Engineer: An arginine on a loop marks this site on a uracil-DNA glycosylase-like domain-containing protein, the target of a 94-residue minibinder.

The target sequence is MDKKILIIGQAPPAVKQGLPYDTTQLYDWFEELGISKGKAQDLFDFDAVYDKFPGFASGGGHKKPSNEQMEEYWERSLKEKVENSKSILVLGGVARDFLKNKNIDKKMVFVIHPSKRNTWLYNKNKESILGKIKGLL

The starting binder is SEEELDKRKGELKPDEYELFEFIMDMVELHYEGESAKDSYEILMKYLAEFAKKNGKELDEYRDFAKKIISVLKSEPNEEIAKIQIKKIILEKFQ

In silico complex, binder last:
């Protein structure tokens, strides 16, 4: 049984379509590494630090999951997936901050959240970001 | 407290919330990666689009951007820097 690289993001959007978050930008990054969509599905499992949409904040933005929500999902499901993974790719600061406090003995790589808001940030730092991902392969 | 900052973050308008998230992503890249170069340039490019979308002049955000970059240049501790930068953002938009 081949263990996969586990990709962990923040939380699903309000409109979830079978994946724990929008992966459009992430698959674009994979294409730049020469990883086709089919190959990516062989290499990676996808999860998040919480499995439900956390709701809208009062100002209309998206809430991050609470520590209590992330701890509940960690105990219920995510911890086991981490233990069964080959290595971990962590997307964005919420997931990073939560997971860095766990005693995880797997290789973990942290990258910025793959979203359209970060297009210029990604483009300026592309070689470093893709190099980190390539190091997990 | 970080819990109080998260509550105030939640009160931001959607585009302000996205700006907050962008700035935090930029900060994290600065501390995790050697390739977080030209953060002022990147932030000012984002703020130019943000200002245009909100009917504001880019100049209204210059001191705001400089305060944020000053923290990144002077504060070696990422967690302290993040708290300071969150306060700067929330003070600007509240």

Analyst: Every structure here is computed, and each change in binding is a model's judgment of the variant's interface, not a measurement.

Engineer: The binder's Glu18 forms a salt bridge with that arginine, target Arg117. Is predicted binding worse after E18D?

Analyst: Yes, it is expected to bind worse than the start, which remains the working design. The variant cannot be placed reliably. Aspartate keeps the charge but may be too short to reach.

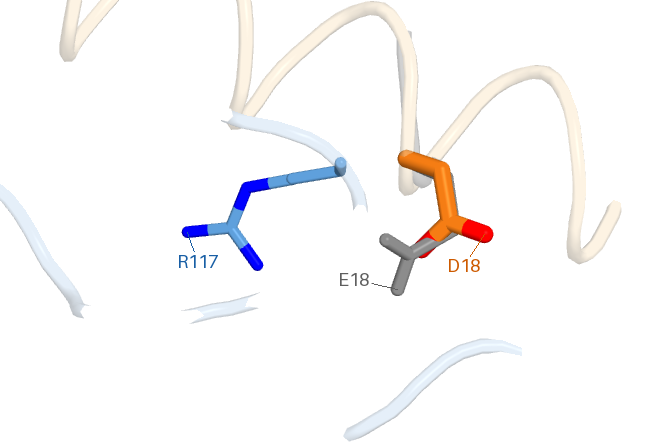
E18D beside target Arg117, with the old side chain gray, the new one orange and the target blue. Only one of the repeated predictions is pictured each time, with dashes for its possible hydrogen bonds; the text counts only contacts that most of the models share.

Engineer: Evaluate I42W. Binder Ile42 rests against target Leu121 and Lys124.

Analyst: It is predicted to underperform by a wide margin, with no dependable bound arrangement. The bulky indole probably cannot fit where isoleucine sits.

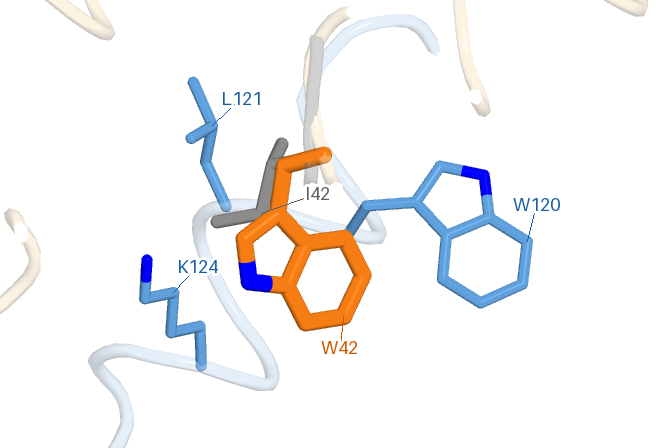
I42W with target Trp120, Leu121 and Lys124.

Engineer: Binder Pro14 touches target Gly60, Glu21 pairs with target Arg117, and Glu49 grazes target Trp120. Claim: P14E, E21M and E49K together improve binding. Agree?

Analyst: Disagree; predicted binding is worse. The placement is uncertain, and although losing the acid beside Arg117 could matter, no single mutation can be blamed.

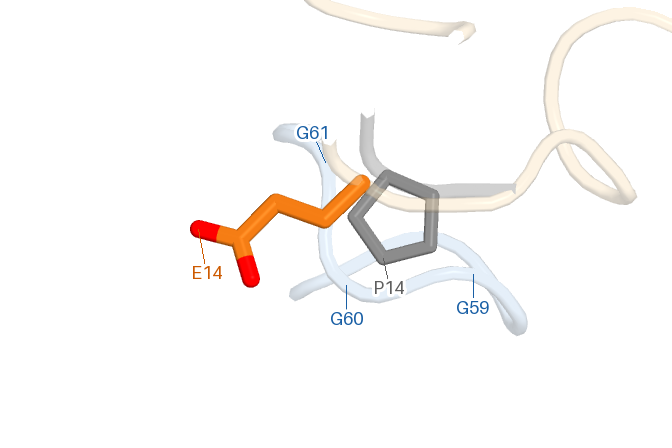
P14E with target Gly59, Gly60 and Gly61.

Engineer: Binder Glu11 skims target Ser58 and Gly59, Glu28 sits near the like-charged target Asp97, and Glu49 grazes target Trp120. Do E11Q, E28N and E49L make it worse?

Analyst: No, modelled binding is about the same, so none is kept. Asn28 hydrogen-bonds to target Arg96, while binder Glu41 loses its salt bridge to target Lys124. These changes may cancel.

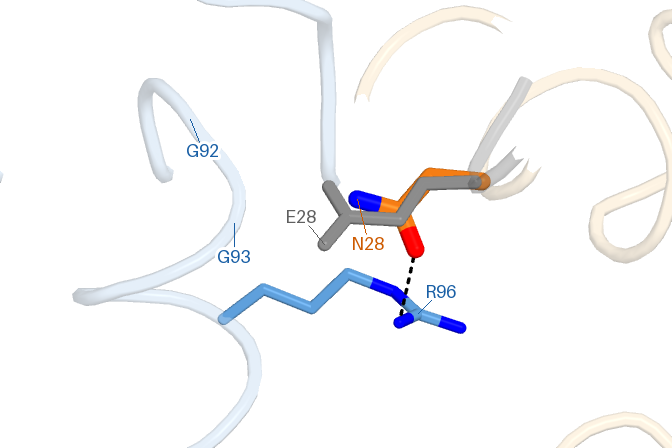
E28N with target Gly92, Gly93 and Arg96.

Engineer: Evaluate E49I alone, at that same third-helix position on the edge of target Trp120.

Analyst: It is predicted to outperform the start and becomes the working design. Ile49 lies against Trp120, plausibly covering the ring better than a charged group does. Elsewhere, target Lys64 trades binder Asp6 for Glu21 as its partner, and binder Glu32 meets target Phe110.

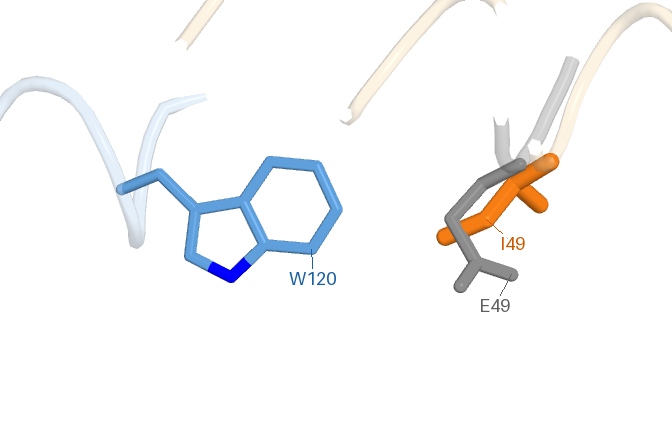
E49I with target Trp120.

Engineer: Binder Gly10 makes backbone hydrogen bonds with target Ser58 and Gly59. Would you agree that G10D binds better?

Analyst: No, the prediction is about equal, and glycine stays. Asp10 adds contact with target Ala57 and keeps those bonds, which presumably need no particular side chain.

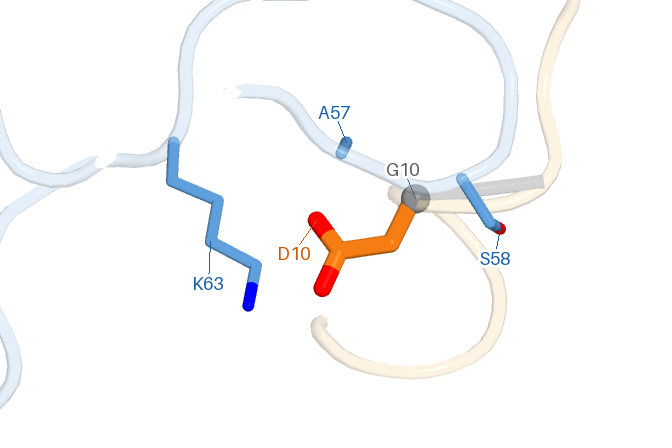
G10D with target Ala57, Ser58 and Lys63.

Engineer: Glu34, in a binder loop, leans on target Asn125. Is binding worse after E34M?

Analyst: No, it is predicted to be better, and the mutation carries forward. Met34 reaches target Leu121, probably extending the hydrophobic cluster around it. Binder Asp6 also takes back target Lys64 from Glu21.

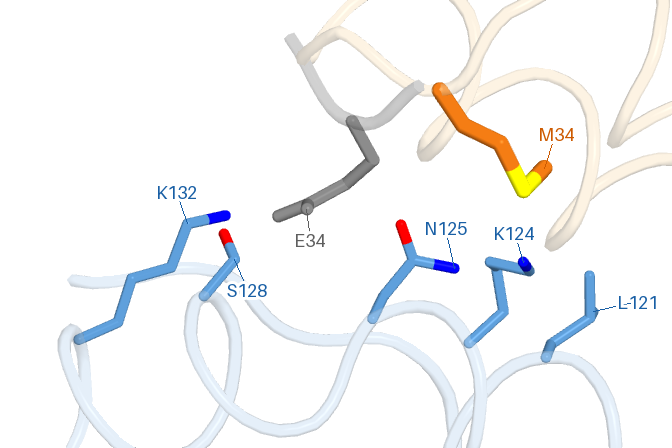
E34M with target Leu121, Lys124, Asn125, Ser128 and Lys132.

Engineer: How does E32K compare? Binder Glu32 now forms a salt bridge with target Lys132.

Analyst: It is expected to underperform the working design and is dropped. Lys32 touches Lys132, so repulsion likely replaces attraction.

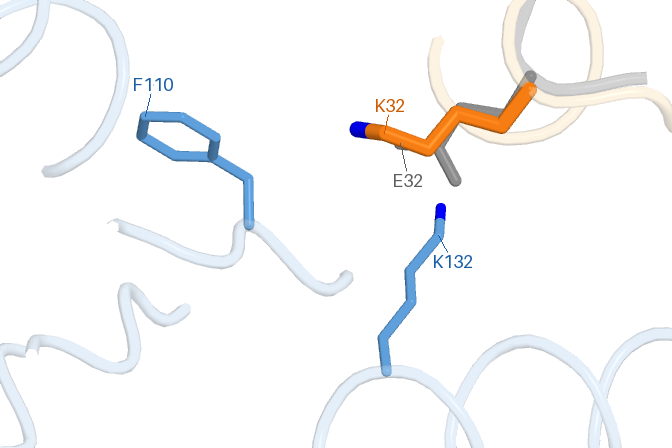
E32K with target Phe110 and Lys132.

Engineer: Lys7, in the binder's first helix, has no lasting target contact. Claim: K7A is better. Agree or disagree?

Analyst: Disagree; computed binding is about equal, and lysine stays. Alanine finds no steady partner either, which probably explains the indifference.

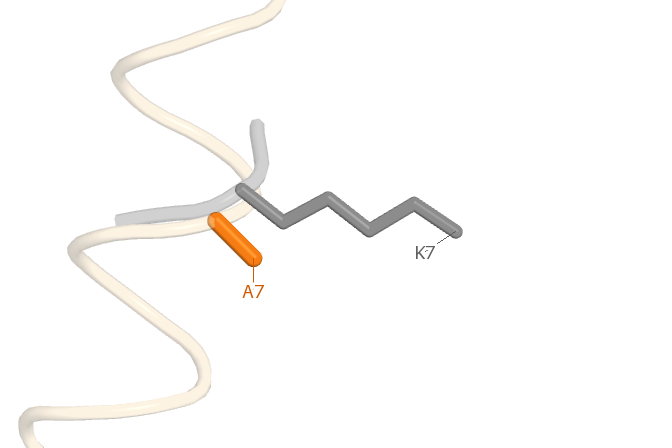
K7A on the binder, with no target residue near enough to draw.

Engineer: This step combines D6P, E18A and F22W. Asp6 and Glu18 pair with target Lys64 and Arg117 respectively, and Phe22 lies against target Arg117 and Leu121. Is it worse?

Analyst: Yes, far worse in the prediction. Both salt bridges vanish, and binder Met34 leaves Leu121, although Trp22 keeps its neighbours and hydrogen-bonds to the Arg117 backbone. Lost charges, a helical proline and a larger ring could each contribute.

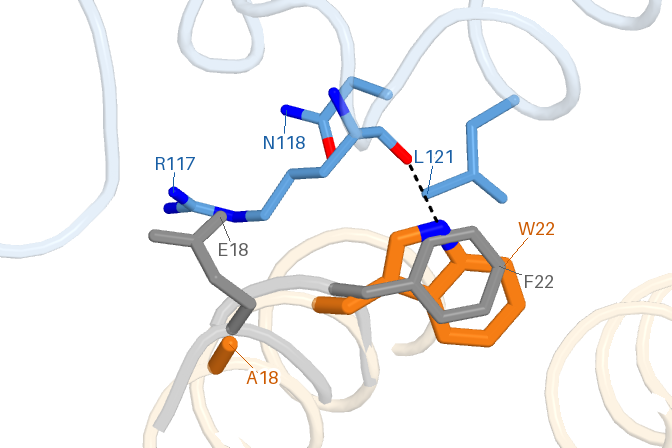
F22W and E18A with target Arg117, Asn118 and Leu121.

Engineer: Evaluate D6A, K13L and F22Y. Binder Asp6 and Phe22 start with those same contacts, and Lys13, in a loop, brushes target Gly59.

Analyst: The set is predicted to underperform. Leu13 and Tyr22 keep the old contacts, but Ala6 gives up target Lys64, and binder Met34 again leaves target Leu121. Either loss might matter.

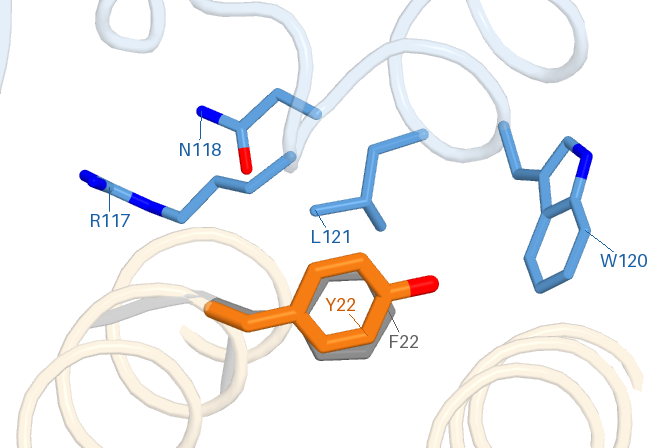
F22Y with target Arg117, Asn118, Trp120 and Leu121.

Engineer: Binder Asp6 pairs with target Lys64, Glu21 touches target Arg117, and Glu79 sits near target Asp97. Claim: D6E, E21D and E79Q make a better binder. Agree?

Analyst: Agree, modelled binding improves, and all three join the working design. Glu6 touches Lys64 without a salt bridge, Asp21 stays against Arg117, and Gln79 only skims target Arg96 and Asp97. Binder Tyr17 also settles against target His62 again. Less repulsion from Asp97 may help, but the credit belongs to the set.

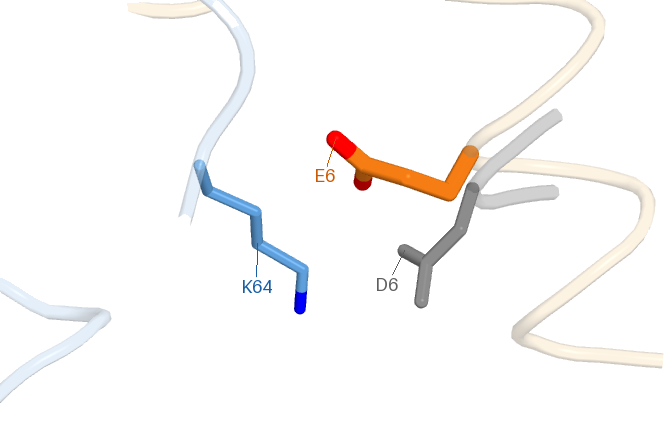
D6E with target Lys64.

Engineer: Met26, in the binder's second helix, presses against target Leu121. Is M26I worse?

Analyst: Yes, predicted binding is far worse. Ile26 still touches Leu121, but binder Asp21 and Asp25 lose their close fit with target Arg117 and Asn118 respectively. Branching next to the backbone may disturb how this helix sits.

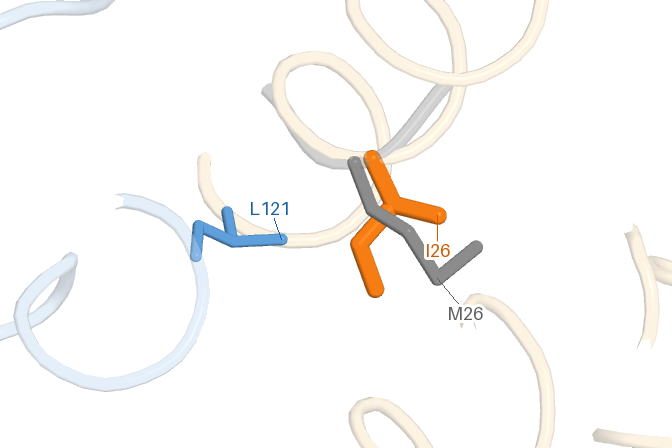
M26I with target Leu121.

Engineer: Evaluate F22Q, D25L and K82R. Phe22 contacts target Arg117 and Leu121, Asp25 bonds with target Arg117 and Asn118, and Lys82 pairs with target Asp97 near Arg96.

Analyst: It is expected to underperform badly, and no trustworthy complex emerges. Removing both a ring and an acid beside Arg117 is a plausible cause, though this step cannot separate the mutations.

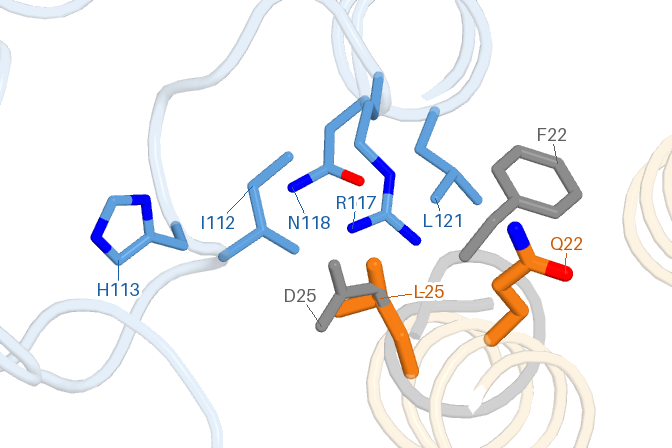
D25L and F22Q with target Ile112, His113, Arg117, Asn118 and Leu121.

Engineer: Binder Asp38 forms a salt bridge with target Lys124. Suppose I claim D38Y is better?

Analyst: I disagree; computed binding is worse. Tyr38 still touches the lysine, but that contact apparently cannot replace the charge pair.

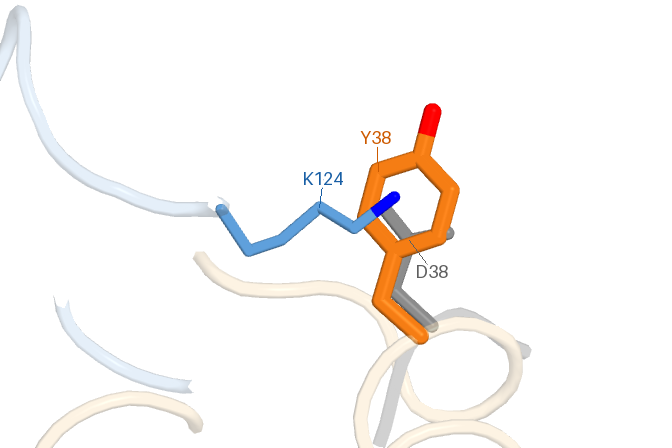
D38Y with target Lys124.

Engineer: Binder Ile49 lies against target Trp120. Is going back with I49E worse?

Analyst: No, predicted binding is about the same, and isoleucine stays. Glutamate now rests against the ring too. Isoleucine's earlier advantage may therefore depend on the rest of the binder.

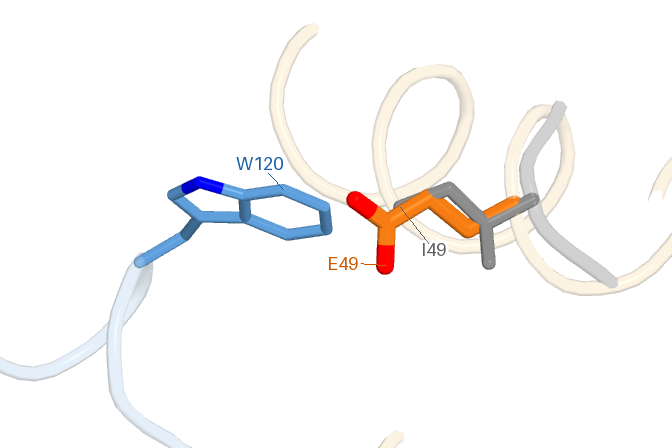
I49E with target Trp120.

Engineer: How does M34Q fare, given binder Met34's contact with target Leu121?

Analyst: It is predicted to fall short of the working design. Gln34 hydrogen-bonds to target Asn125 instead, and binder Glu6 loses target Lys64. Glutamate also sits by Asn125, suggesting that nonpolar contact with Leu121 is worth more here.

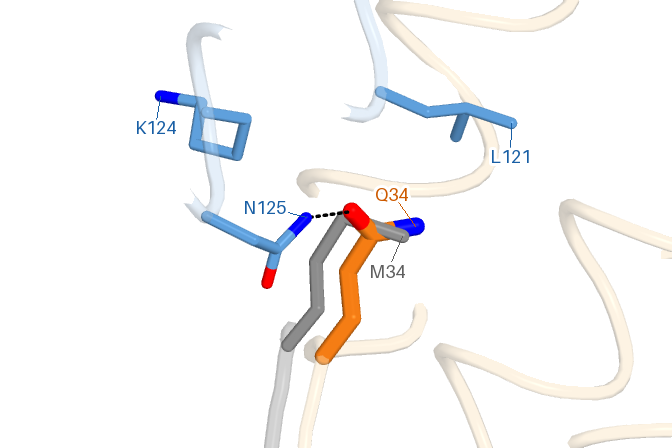
M34Q with target Leu121, Lys124 and Asn125.

Engineer: Binder Gly10 bonds to target Ser58 and Gly59, Asp21 touches target Arg117, and Asp38 pairs with target Lys124. Claim: G10K, D21E and D38P improve binding. Agree?

Analyst: Disagree; it is modelled as far worse. Glu21 keeps its contact, but Lys10 approaches the like-charged target Lys63, and Pro38 loses Lys124. Repulsion, the missing salt bridge and proline's effect on the third helix may all contribute.

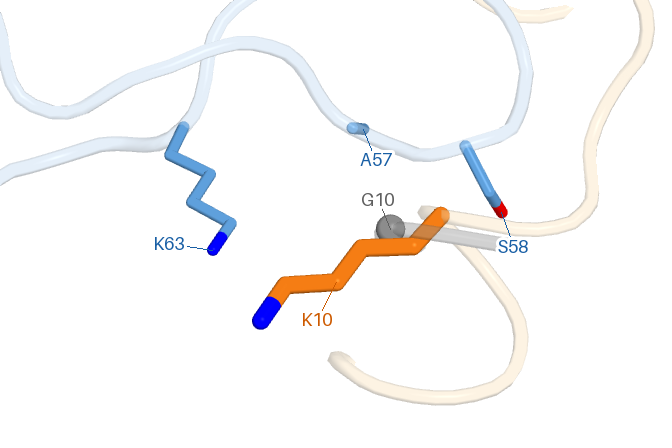
G10K with target Ala57, Ser58 and Lys63.

Engineer: Is F22H alone worse? Binder Phe22 still spans target Arg117 and Leu121.

Analyst: Yes, predicted binding is far worse. His22 touches Arg117 and hydrogen-bonds to its backbone but loses Leu121, while binder Asp25 loses its salt bridge to Arg117. A smaller, more polar ring seems unable to support this cluster.

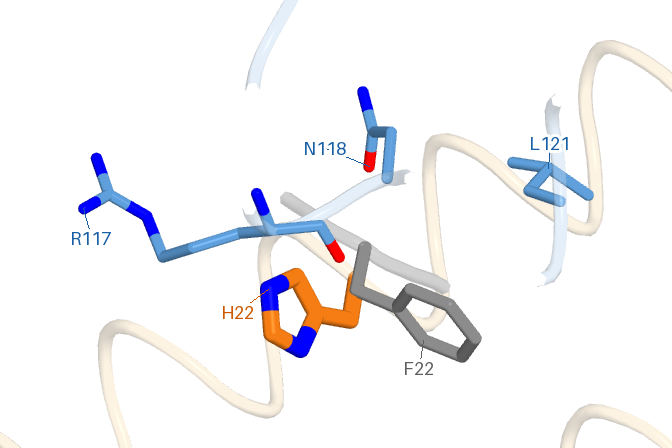
F22H with target Arg117, Asn118 and Leu121.

Engineer: Which design is best overall?

Analyst: The one carrying D6E, E21D, E34M, E49I and E79Q. It is predicted to bind far better than the start, with a confidently modelled interface.

Its sequence is SEEELEKRKGELKPDEYELFDFIMDMVELHYEGMSAKDSYEILMKYLAIFAKKNGKELDEYRDFAKKIISVLKSEPNEQIAKIQIKKIILEKFQ

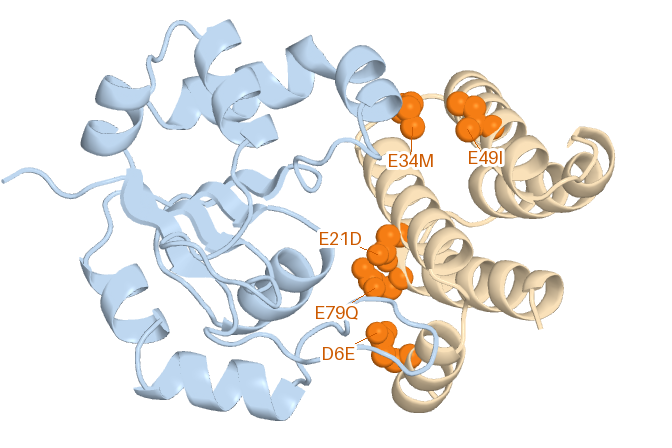
The final complex, with the target pale blue, the binder pale orange and side chains that differ from the start as orange spheres.

Engineer: What does this target want from a binder?

Analyst: The predictions favor well-fitted nonpolar side chains around target Leu121: the binder's Phe22, Met26, Met34 and Ile42, alongside the untested Leu29. Next door, binder Lys45, Tyr46 and Ile49 cover target Trp120, although glutamate serves about as well at position 49 in the best design.

They also favor acids facing the target's positive charges, with binder Glu18 and Asp25 at Arg117, Glu32 at Lys132 and Asp38 at Lys124. The case for Asp25 rests on its contacts and a combined step. Binder Gly10 and Tyr17 hold the target's glycine-rich loop through hydrogen bonds to its backbone.

The predictions argue against shortening the acid at binder position 18, reversing the charge at 32, removing it at 38, or making 34 polar. The largest predicted losses from single mutations come from histidine at 22, isoleucine at 26 and tryptophan at 42, so around target Leu121, shape appears to matter as much as hydrophobicity.